Mutational analysis of an antibody Fv against a Bacteroidota transposase

The target is a Bacteroidota protein annotated as "transposase and inactivated derivatives".

Target sequence: MAYNKKGYYKRAKALQELTARYYEPERHDRCYKWVWRKYVYPQFGICYHSYLRYLHTAVPGEAL

Starting Fv, numbered sequentially along each chain: VH: EVQLQQSGVELVRAGSSVKMSCKASGYTFTDSSINWVKQRPGQGLEWIGYNNAGSGYTAYNEKFKGKTTLTVDKSSSTAYMQLRSLTSEDSAVYFCARIPLRQVVQAMDYWGQGTTLTVSS VL: DIQMTQIPSSLSASLGDRVSISCRASQDIDVDLNWYQQKPDGTIKLLIYFADFLQSGVPSRFSGSGSGTDYSLTISNLEQEDIATYFCQQHDGLPYTFGGGTKLEIK

Backbone model:
Amino acid sequence: MAYNKKGYYKRAKALQELTARYYEPERHDRCYKWVWRKYVYPQFGICYHSYLRYLHTAVPGEAL
Amino acid sequence: EVQLQQSGVELVRAGSSVKMSCKASGYTFTDSSINWVKQRPGQGLEWIGYNNAGSGYTAYNEKFKGKTTLTVDKSSSTAYMQLRSLTSEDSAVYFCARIPLRQVVQAMDYWGQGTTLTVSS
Amino acid sequence: DIQMTQIPSSLSASLGDRVSISCRASQDIDVDLNWYQQKPDGTIKLLIYFADFLQSGVPSRFSGSGSGTDYSLTISNLEQEDIATYFCQQHDGLPYTFGGGTKLEIK
């Protein structure tokens, strides 16, 4: 359980950092789904809804 | 707590203009977009557009682009919507609502109470 | 524009019932869907975002589901305060668009 939580938080942090790099809240052409399609799915192979769950994960020092 | 306080009821004549306000409190105004939504009596909701309170960027529903002007005043934490060349079709309740920019929520999470506009001929 | 179709347009149910409201998009919106509640006094609040994320402060008897073009809002154990009109809204494309609403009444 503790190790699963660590791995889960590492992925959540990686996805949150990647999202902060490319997401632009004022641009619909740079939305969460665009970031997922361009950068997340090719690298991580997770579906869009799972990506959103990782973004909602409270990671110590990574609250959005 | 987050609040959006809208200006009061408007009764105006056709052909004139009106400007209504939406004052935000309880959060950092520039960390949101302010969205405007029209509801005619007994009908659904129509998205008019938004103003990013931080950057000033504005997007409009094409249907409303010639009818409306959306602005923000950062110093008073207030968003404004001006409607011009009023007709009876503009009679509605108009809501403002925020979309937070620093949270993973792409939804209007807090709404104003609405401003009722009645356009008389 | 993405069309949002809500069914039913009105619904009558008893206290304690479980009801579901359907929302269909004219194209795949892949969970870019929100649900709102408008009380009889006209006030509106967010219930569900990204199809099934529960907004803070919303009772857990509200839940959302769906994918692709088909979505639903489920209300368990209906209470008197649930008398309202419910709207879905997509944010996959601009302009943002709403379903036509479902007016819920308690018998």
């Amino acid at each position: 359980m503790a190790y699963n939580k660590k791995g889960y938080y590492k992925r959540a942090k990686a996805l949150q950092e990647l999202t902060a790099r490319y997401y632009e809240p004022e641009r619909h052409d740079r939305c969460y789904k665009w970031v997922w399609r361009k950068y997340v799915y090719p690298q991580f192979g997770i579906c869009y809804h799972s990506y959103l769950r990782y973004l909602h994960t409270a990671v110590p020092g990574e609250a959005l | 707590e987050v609040q959006l306080q809208q200006s009061g009821v408007e009764l105006v004549r056709a052909g004139s203009s009106v400007k209504m306000s939406c004052k935000a409190s309880g959060y950092t105004f520039t960390d949101s977009s302010i969205n405007w939504v029209k509801q005619r009596p007994g009908q659904g909701l129509e998205w008019i557009g938004y103003n990013n309170a931080g950057s000033g960027y504005t997007a409009y529903n094409e249907k409303f682009k010639g009818k409306t002007t959306l602005t923000v005043d950062k110093s008073s934490s207030t968003a404004y919507m001006q409607l011009r060349s009023l007709t009876s079709e503009d009679s509605a309740v108009y809501f403002c609502a925020r979309i937070p920019l620093r949270q993973v929520v792409q939804a209007m999470d807090y709404w104003g109470q609405g401003t009722t506009l009645t356009v008389s001929s | 524009d993405i069309q949002m179709t809500q069914i039913p347009s009105s619904l009558s149910a008893s206290l304690g019932d479980r009801v579901s409201i359907s929302c269909r998009a004219s194209q795949d919106i892949d969970v870019d869907l929100n649900w709102y509640q408008q009380k009889p006094d006209g006030t509106i609040k967010l219930l569900i975002y990204f199809a099934d994320f529960l907004q803070s402060g919303v009772p857990s008897r509200f839940s959302g589901s769906g994918s692709g073009t088909d979505y639903s809002l489920t209300i368990s154990n209906l209470e008197q305060e649930d008398i309202a009109t419910y709207f879905c809204q997509q944010h996959d494309g601009l302009p943002y668009t709403f379903g036509g609403g479902t007016k819920l009444e308690i018998k």

All structures are computed, and each binding outcome is a prediction from the modelled interface, not a measurement.

If VH V104I and VL G93S are applied to the starting Fv, predicted binding stays about flat. In CDR-H3, VH V104 lies against target Y32, L55 and H56 and makes a backbone hydrogen bond to H56. Isoleucine keeps Y32 and L55 but loses H56. In CDR-L3, VL S93 makes no steady contact, and neighbouring VL D92 loses its backbone bond to target H28. The starting Fv remains the template.

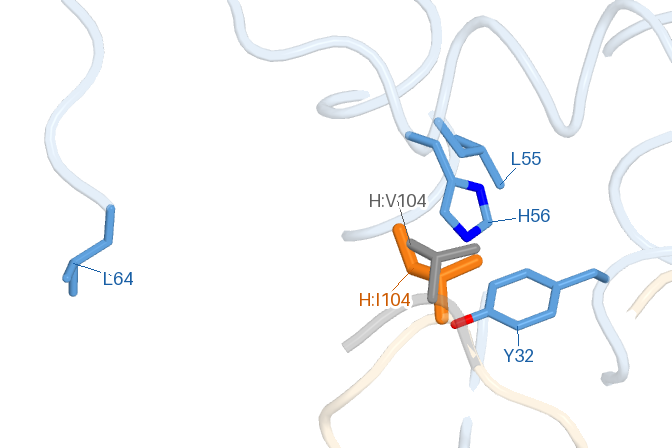
VH V104I near target Y32, L55 and H56, with the old side chain gray, the new one orange and target residues blue. These views use one predicted model apiece and draw its polar contacts as dashes; a bond that most other predictions lack is treated as absent in the text.

The affinity of the VH N52Y, VL G93I mutant is estimated to be close to that of the template. In CDR-H2, the tyrosine rests on target E26, which asparagine only grazes, and VH S55 gains a hydrogen bond to E26. VL I93 finds no steady partner, and VH V104 loses target Y32. Gains and losses may cancel, and neither change is kept.

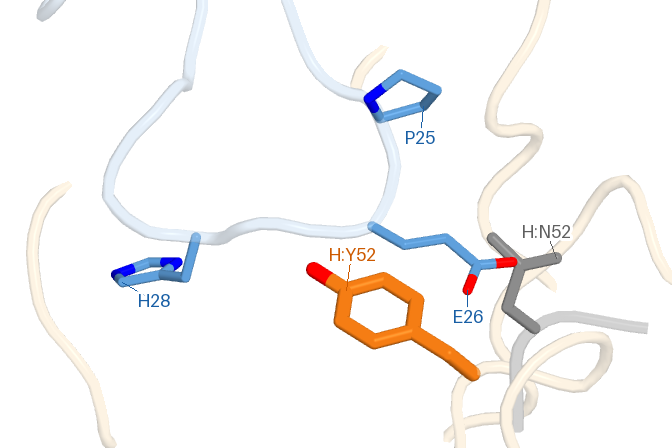
VH N52Y with target P25, E26 and H28.

There is reason to expect that VL Y49W with VL F53Y makes binding much weaker. In the template, framework residue VL Y49 hydrogen-bonds to target H56, while VL F53 in CDR-L2 covers target L52, R53 and H56. The mutant yields no reliable pose and is discarded. Larger rings may crowd this helical surface, but the changes cannot be separated.

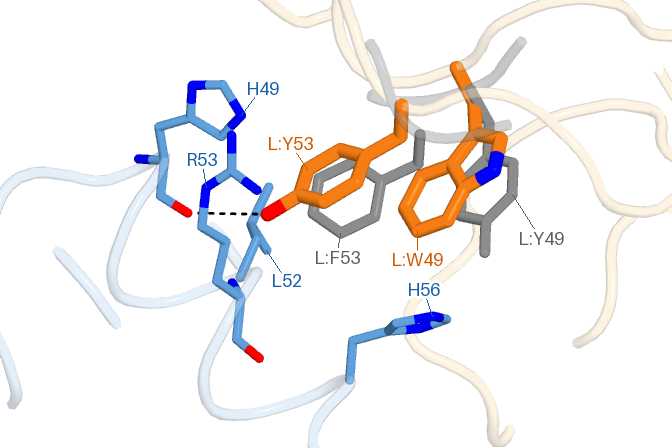
VL Y49W and F53Y with target H49, L52, R53 and H56.

VH N52G is predicted to be beneficial for binding. Glycine, like asparagine, has little contact with target E26, but VH S55 now hydrogen-bonds to that glutamate and VH L101 packs against it. Removing the side chain plausibly lets CDR-H2 settle around E26, although the serine bond also appears in the tyrosine mutant without a net gain. This mutant becomes the template.

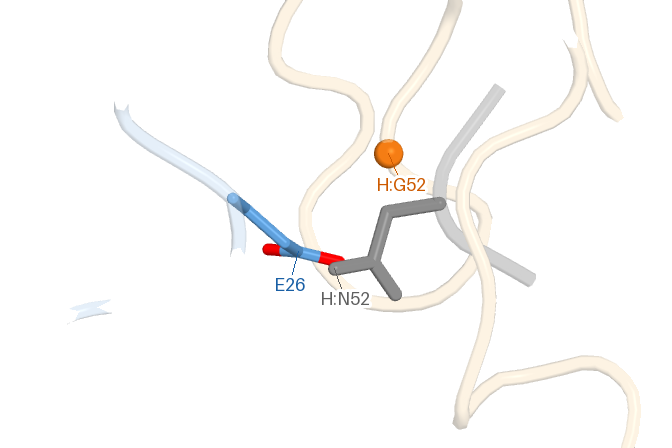
VH N52G with target E26.

It would seem from the model that VH S55A with VH Q103L leaves affinity higher. Alanine gives up the serine's side-chain hydrogen bond to target E26 but keeps the backbone one. The backbones of VH G56 and Y57 now also bond to E26, and VH Y50 packs against it, suggesting a loop that cradles the carboxylate. VH 103 only brushes target Y32 before and after. Both changes are carried forward, their separate contributions unresolved.

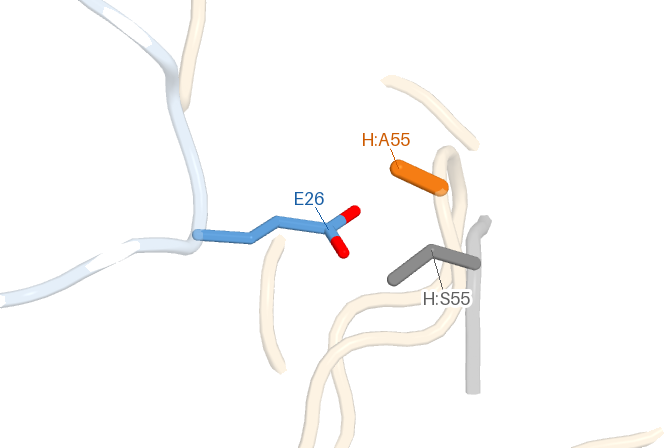
VH S55A with target E26.

The binder with VH Y57N and VH L103H is expected to bind far less avidly than the template. VH Y57 bonds to target E26 through its backbone and lays its ring over E26 and R27, whereas VH L103 is marginal to target Y32. Losing the ring is a plausible cause, but the mutant has no dependable pose to confirm this. The template is unchanged.

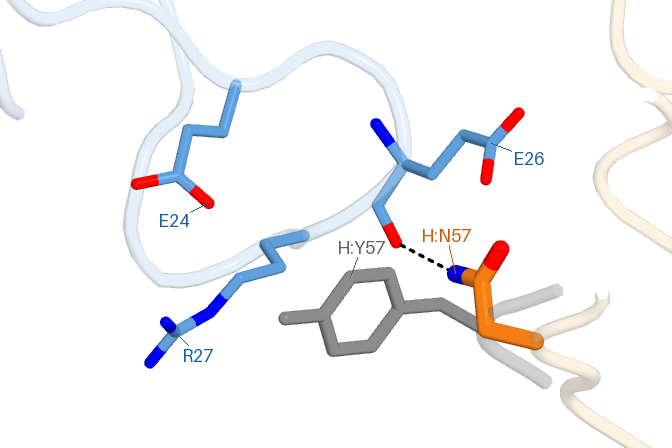
VH Y57N with target E24, E26 and R27.

If VL Y96F is applied, predicted binding goes down sharply. This CDR-L3 tyrosine only grazes target H28, and phenylalanine actually packs against it, but VH Q106 loses a hydrogen bond to target Y23. The hydroxyl may help organize the neighbouring CDR-H3, though the contacts do not fully explain so large a drop. Tyrosine is retained.

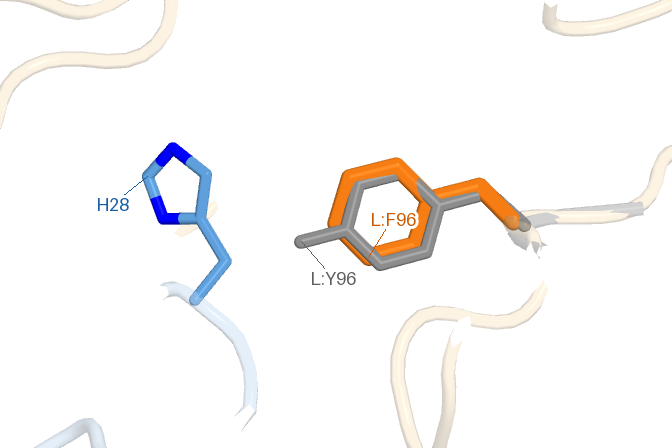
VL Y96F near target H28, with the old binder laid onto the new pose.

The VL V31I, VL Y49F mutant has a higher estimated affinity than the template. In CDR-L1, isoleucine preserves valine's contacts with target Y48 and H49 and extends to L52, while VL D52 gains packing against H49. VL F49 still lies on target H56 without the tyrosine's hydrogen bond, so that bond appears dispensable. Fuller nonpolar coverage of the helix may explain the gain, and both changes enter the template.

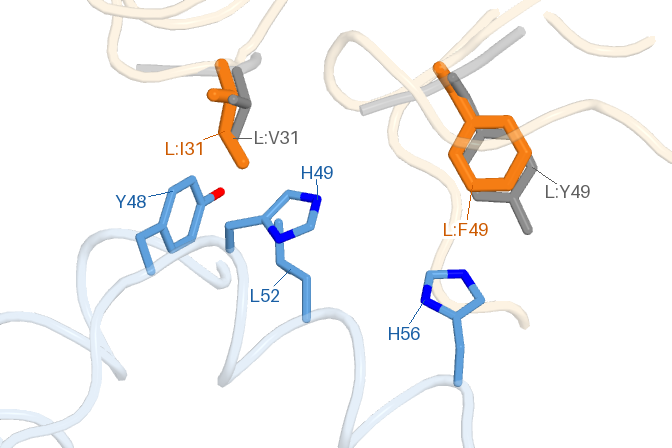
VL V31I and Y49F with target Y48, H49, L52 and H56.

There is reason to expect that VL F50L with VL D92S weakens binding greatly. In CDR-L2, leucine keeps target L52 but no longer reaches H56. VL S92 keeps the backbone bond to target H28 but cannot form the salt bridge to K33, and VL D30 also loses its backbone bond to that lysine. A weakened hold on K33 is one likely cause, and the pair is dropped.

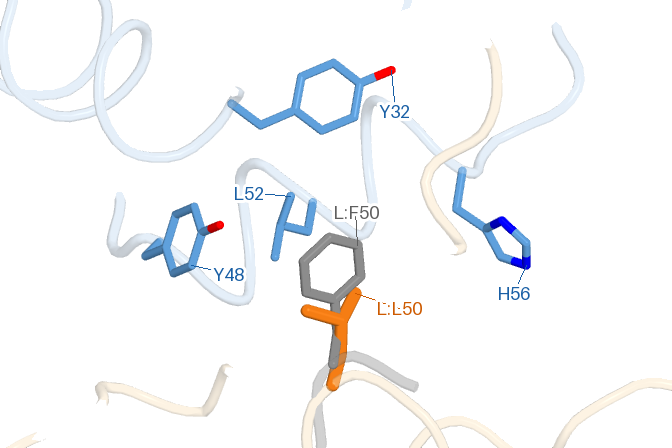
VL F50L with target Y32, Y48, L52 and H56.

VH G52D with VH L101I is predicted to be strongly detrimental. In the template, VH G52 lies just beside target E26, and VH L101 in CDR-H3 contacts P25 and E26. No credible pose emerges for the mutant. Aspartate could repel the glutamate, and a β-branched isoleucine could distort CDR-H3, but neither effect is isolated. The template stands.

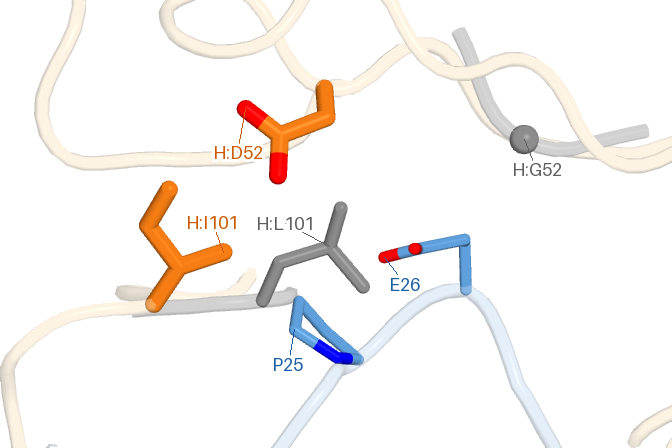
VH L101I and G52D with target P25 and E26.

It would seem that VL F53I leaves predicted affinity far lower. Phenylalanine spans target L52, R53 and H56, whereas isoleucine makes no lasting contact, and the adjacent salt bridge from VL D52 to R53 disappears. New backbone bonds from VH to target E26 and Y23 do not compensate. The site appears to need the reach and flat face of the ring, which is retained.

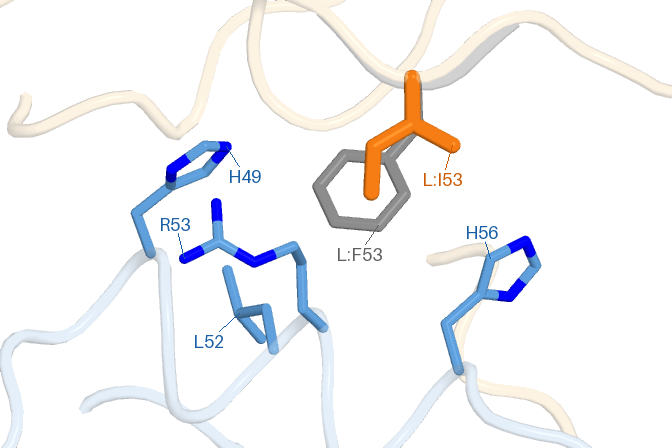
VL F53I with target H49, L52, R53 and H56.

The binder with VH G54A and VH L101M should, by prediction, bind about as avidly as the template. VH A54 preserves the backbone bond to target E26, and methionine covers P25 and E26 as leucine does. VH A53 adds a backbone bond to E26 without evident benefit. The changes appear tolerated but are not adopted.

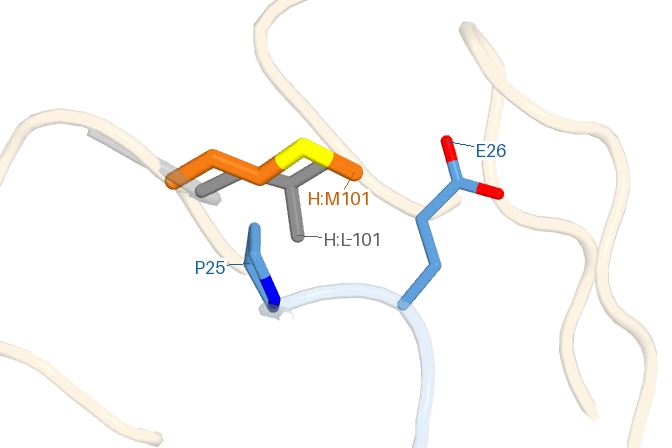
VH L101M with target P25 and E26.

If VL D30R is applied, computed binding goes down. The CDR-L1 backbone bond to target K33 survives, but the side chain trades packing on Y48 for packing on K33 and brings a positive charge close to target R37. VL I31 and D32 also lose packing on target L52 and Y48, respectively. Repulsion from this basic patch probably loosens the loop, and aspartate stays.

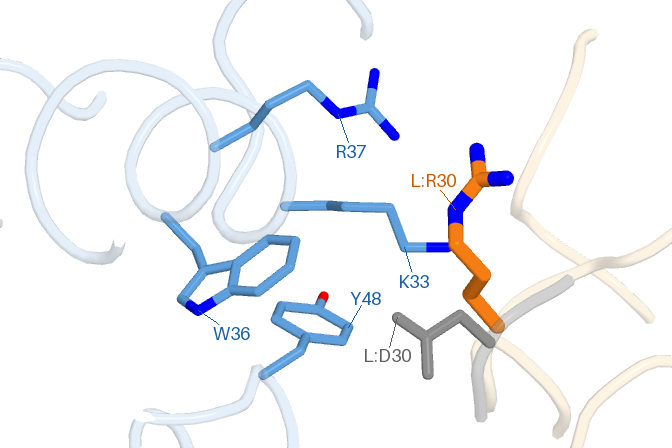
VL D30R with target K33, W36, R37 and Y48.

The estimated affinity of the VH L101M, VL F50A mutant is close to that of the template. Methionine again covers target P25 and E26. Alanine gives up the ring's packing on target L52 and H56, and VL D32 loses its hydrogen bond to Y48. Possibly in compensation, VH Q106 bonds to Y48 and VL F53 reaches target H49. The VL F50 ring thus seems dispensable, which points to VL D92S in the earlier F50L pair without proving it responsible. The template is kept.

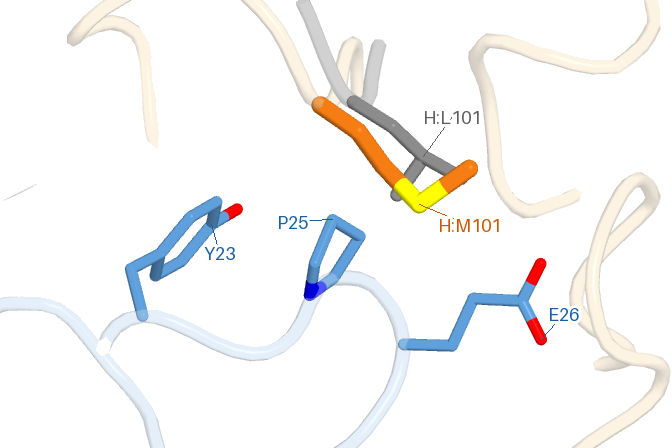
VH L101M with target Y23, P25 and E26.

There is reason to expect that VH A55S with VH V104G makes binding much weaker. Glycine gains a backbone bond to target Y32 but forfeits valine's packing on Y32, L55 and H56 and its bond to H56. Serine bonds to target E26 through its side chain, while the backbone bonds from VH 54 through 57 are lost. Either disruption could account for the drop, and both changes are discarded.

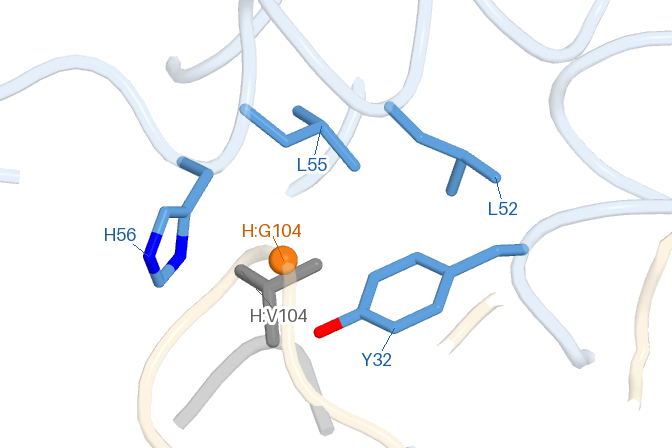
VH V104G with target Y32, L52, L55 and H56.

VH L101H with VH L103E is predicted to be beneficial. Histidine contacts target P25 and E26 as leucine does, and glutamate remains at the fringe of target Y32. Polar side chains may suit these sites beside a charged target surface, but the contacts do not explain the improvement. The mutant becomes the template.

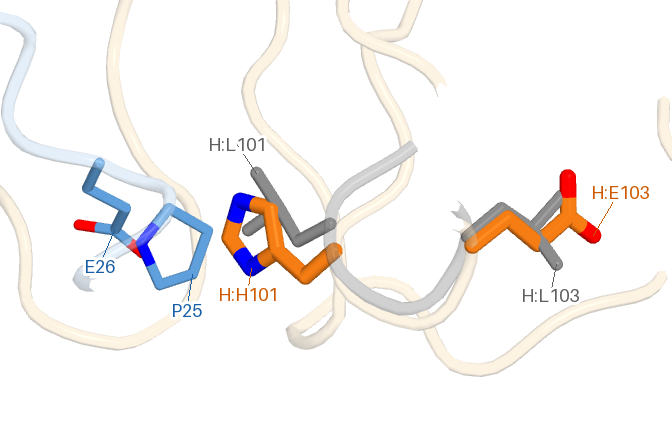
VH L101H and L103E with target P25 and E26.

This template is the best design overall, with a confidently modelled interface and far stronger predicted binding than the starting Fv. It carries VH N52G, S55A, L101H and Q103E, and VL V31I and Y49F.

Final sequence: VH: EVQLQQSGVELVRAGSSVKMSCKASGYTFTDSSINWVKQRPGQGLEWIGYNGAGAGYTAYNEKFKGKTTLTVDKSSSTAYMQLRSLTSEDSAVYFCARIPHREVVQAMDYWGQGTTLTVSS VL: DIQMTQIPSSLSASLGDRVSISCRASQDIDIDLNWYQQKPDGTIKLLIFFADFLQSGVPSRFSGSGSGTDYSLTISNLEQEDIATYFCQQHDGLPYTFGGGTKLEIK

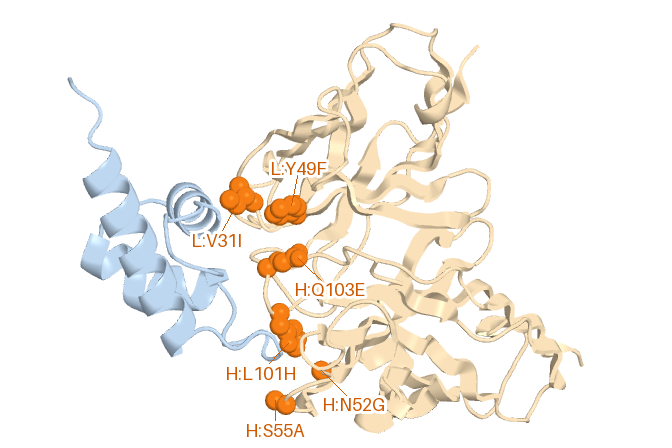
The final complex, with the target pale blue, the binder pale orange and side chains that differ from the start as orange spheres.

The predictions favor a binder that holds both the target's E26 loop and its helical face. Around E26, they favor backbone hydrogen bonds from VH 54 through 57, with glycine at VH 52, alanine at VH 55 and flanking tyrosines at VH 50 and 57. Histidine at VH 101 covers target P25 and E26, and performs best in combination with glutamate at VH 103.

On the helices, the predictions favor nonpolar cover for target Y32, Y48, L52, L55 and H56, supplied by VH V104, VL I31, VL F49 and especially VL F53, while VL 50 can accept alanine. The target's basic residues call for acidic partners, with VL D32 and D92 at K33 and VL D52 at R53.

The clearest changes to avoid are arginine at VL 30, isoleucine in place of the VL 53 ring and loss of the VL Y96 hydroxyl. Aspartate at VH 52, asparagine at VH 57, glycine at VH 104, serine at VL 92 and enlarged rings at VL 49 and 53 are also suspect, although each is disfavored only as part of a pair.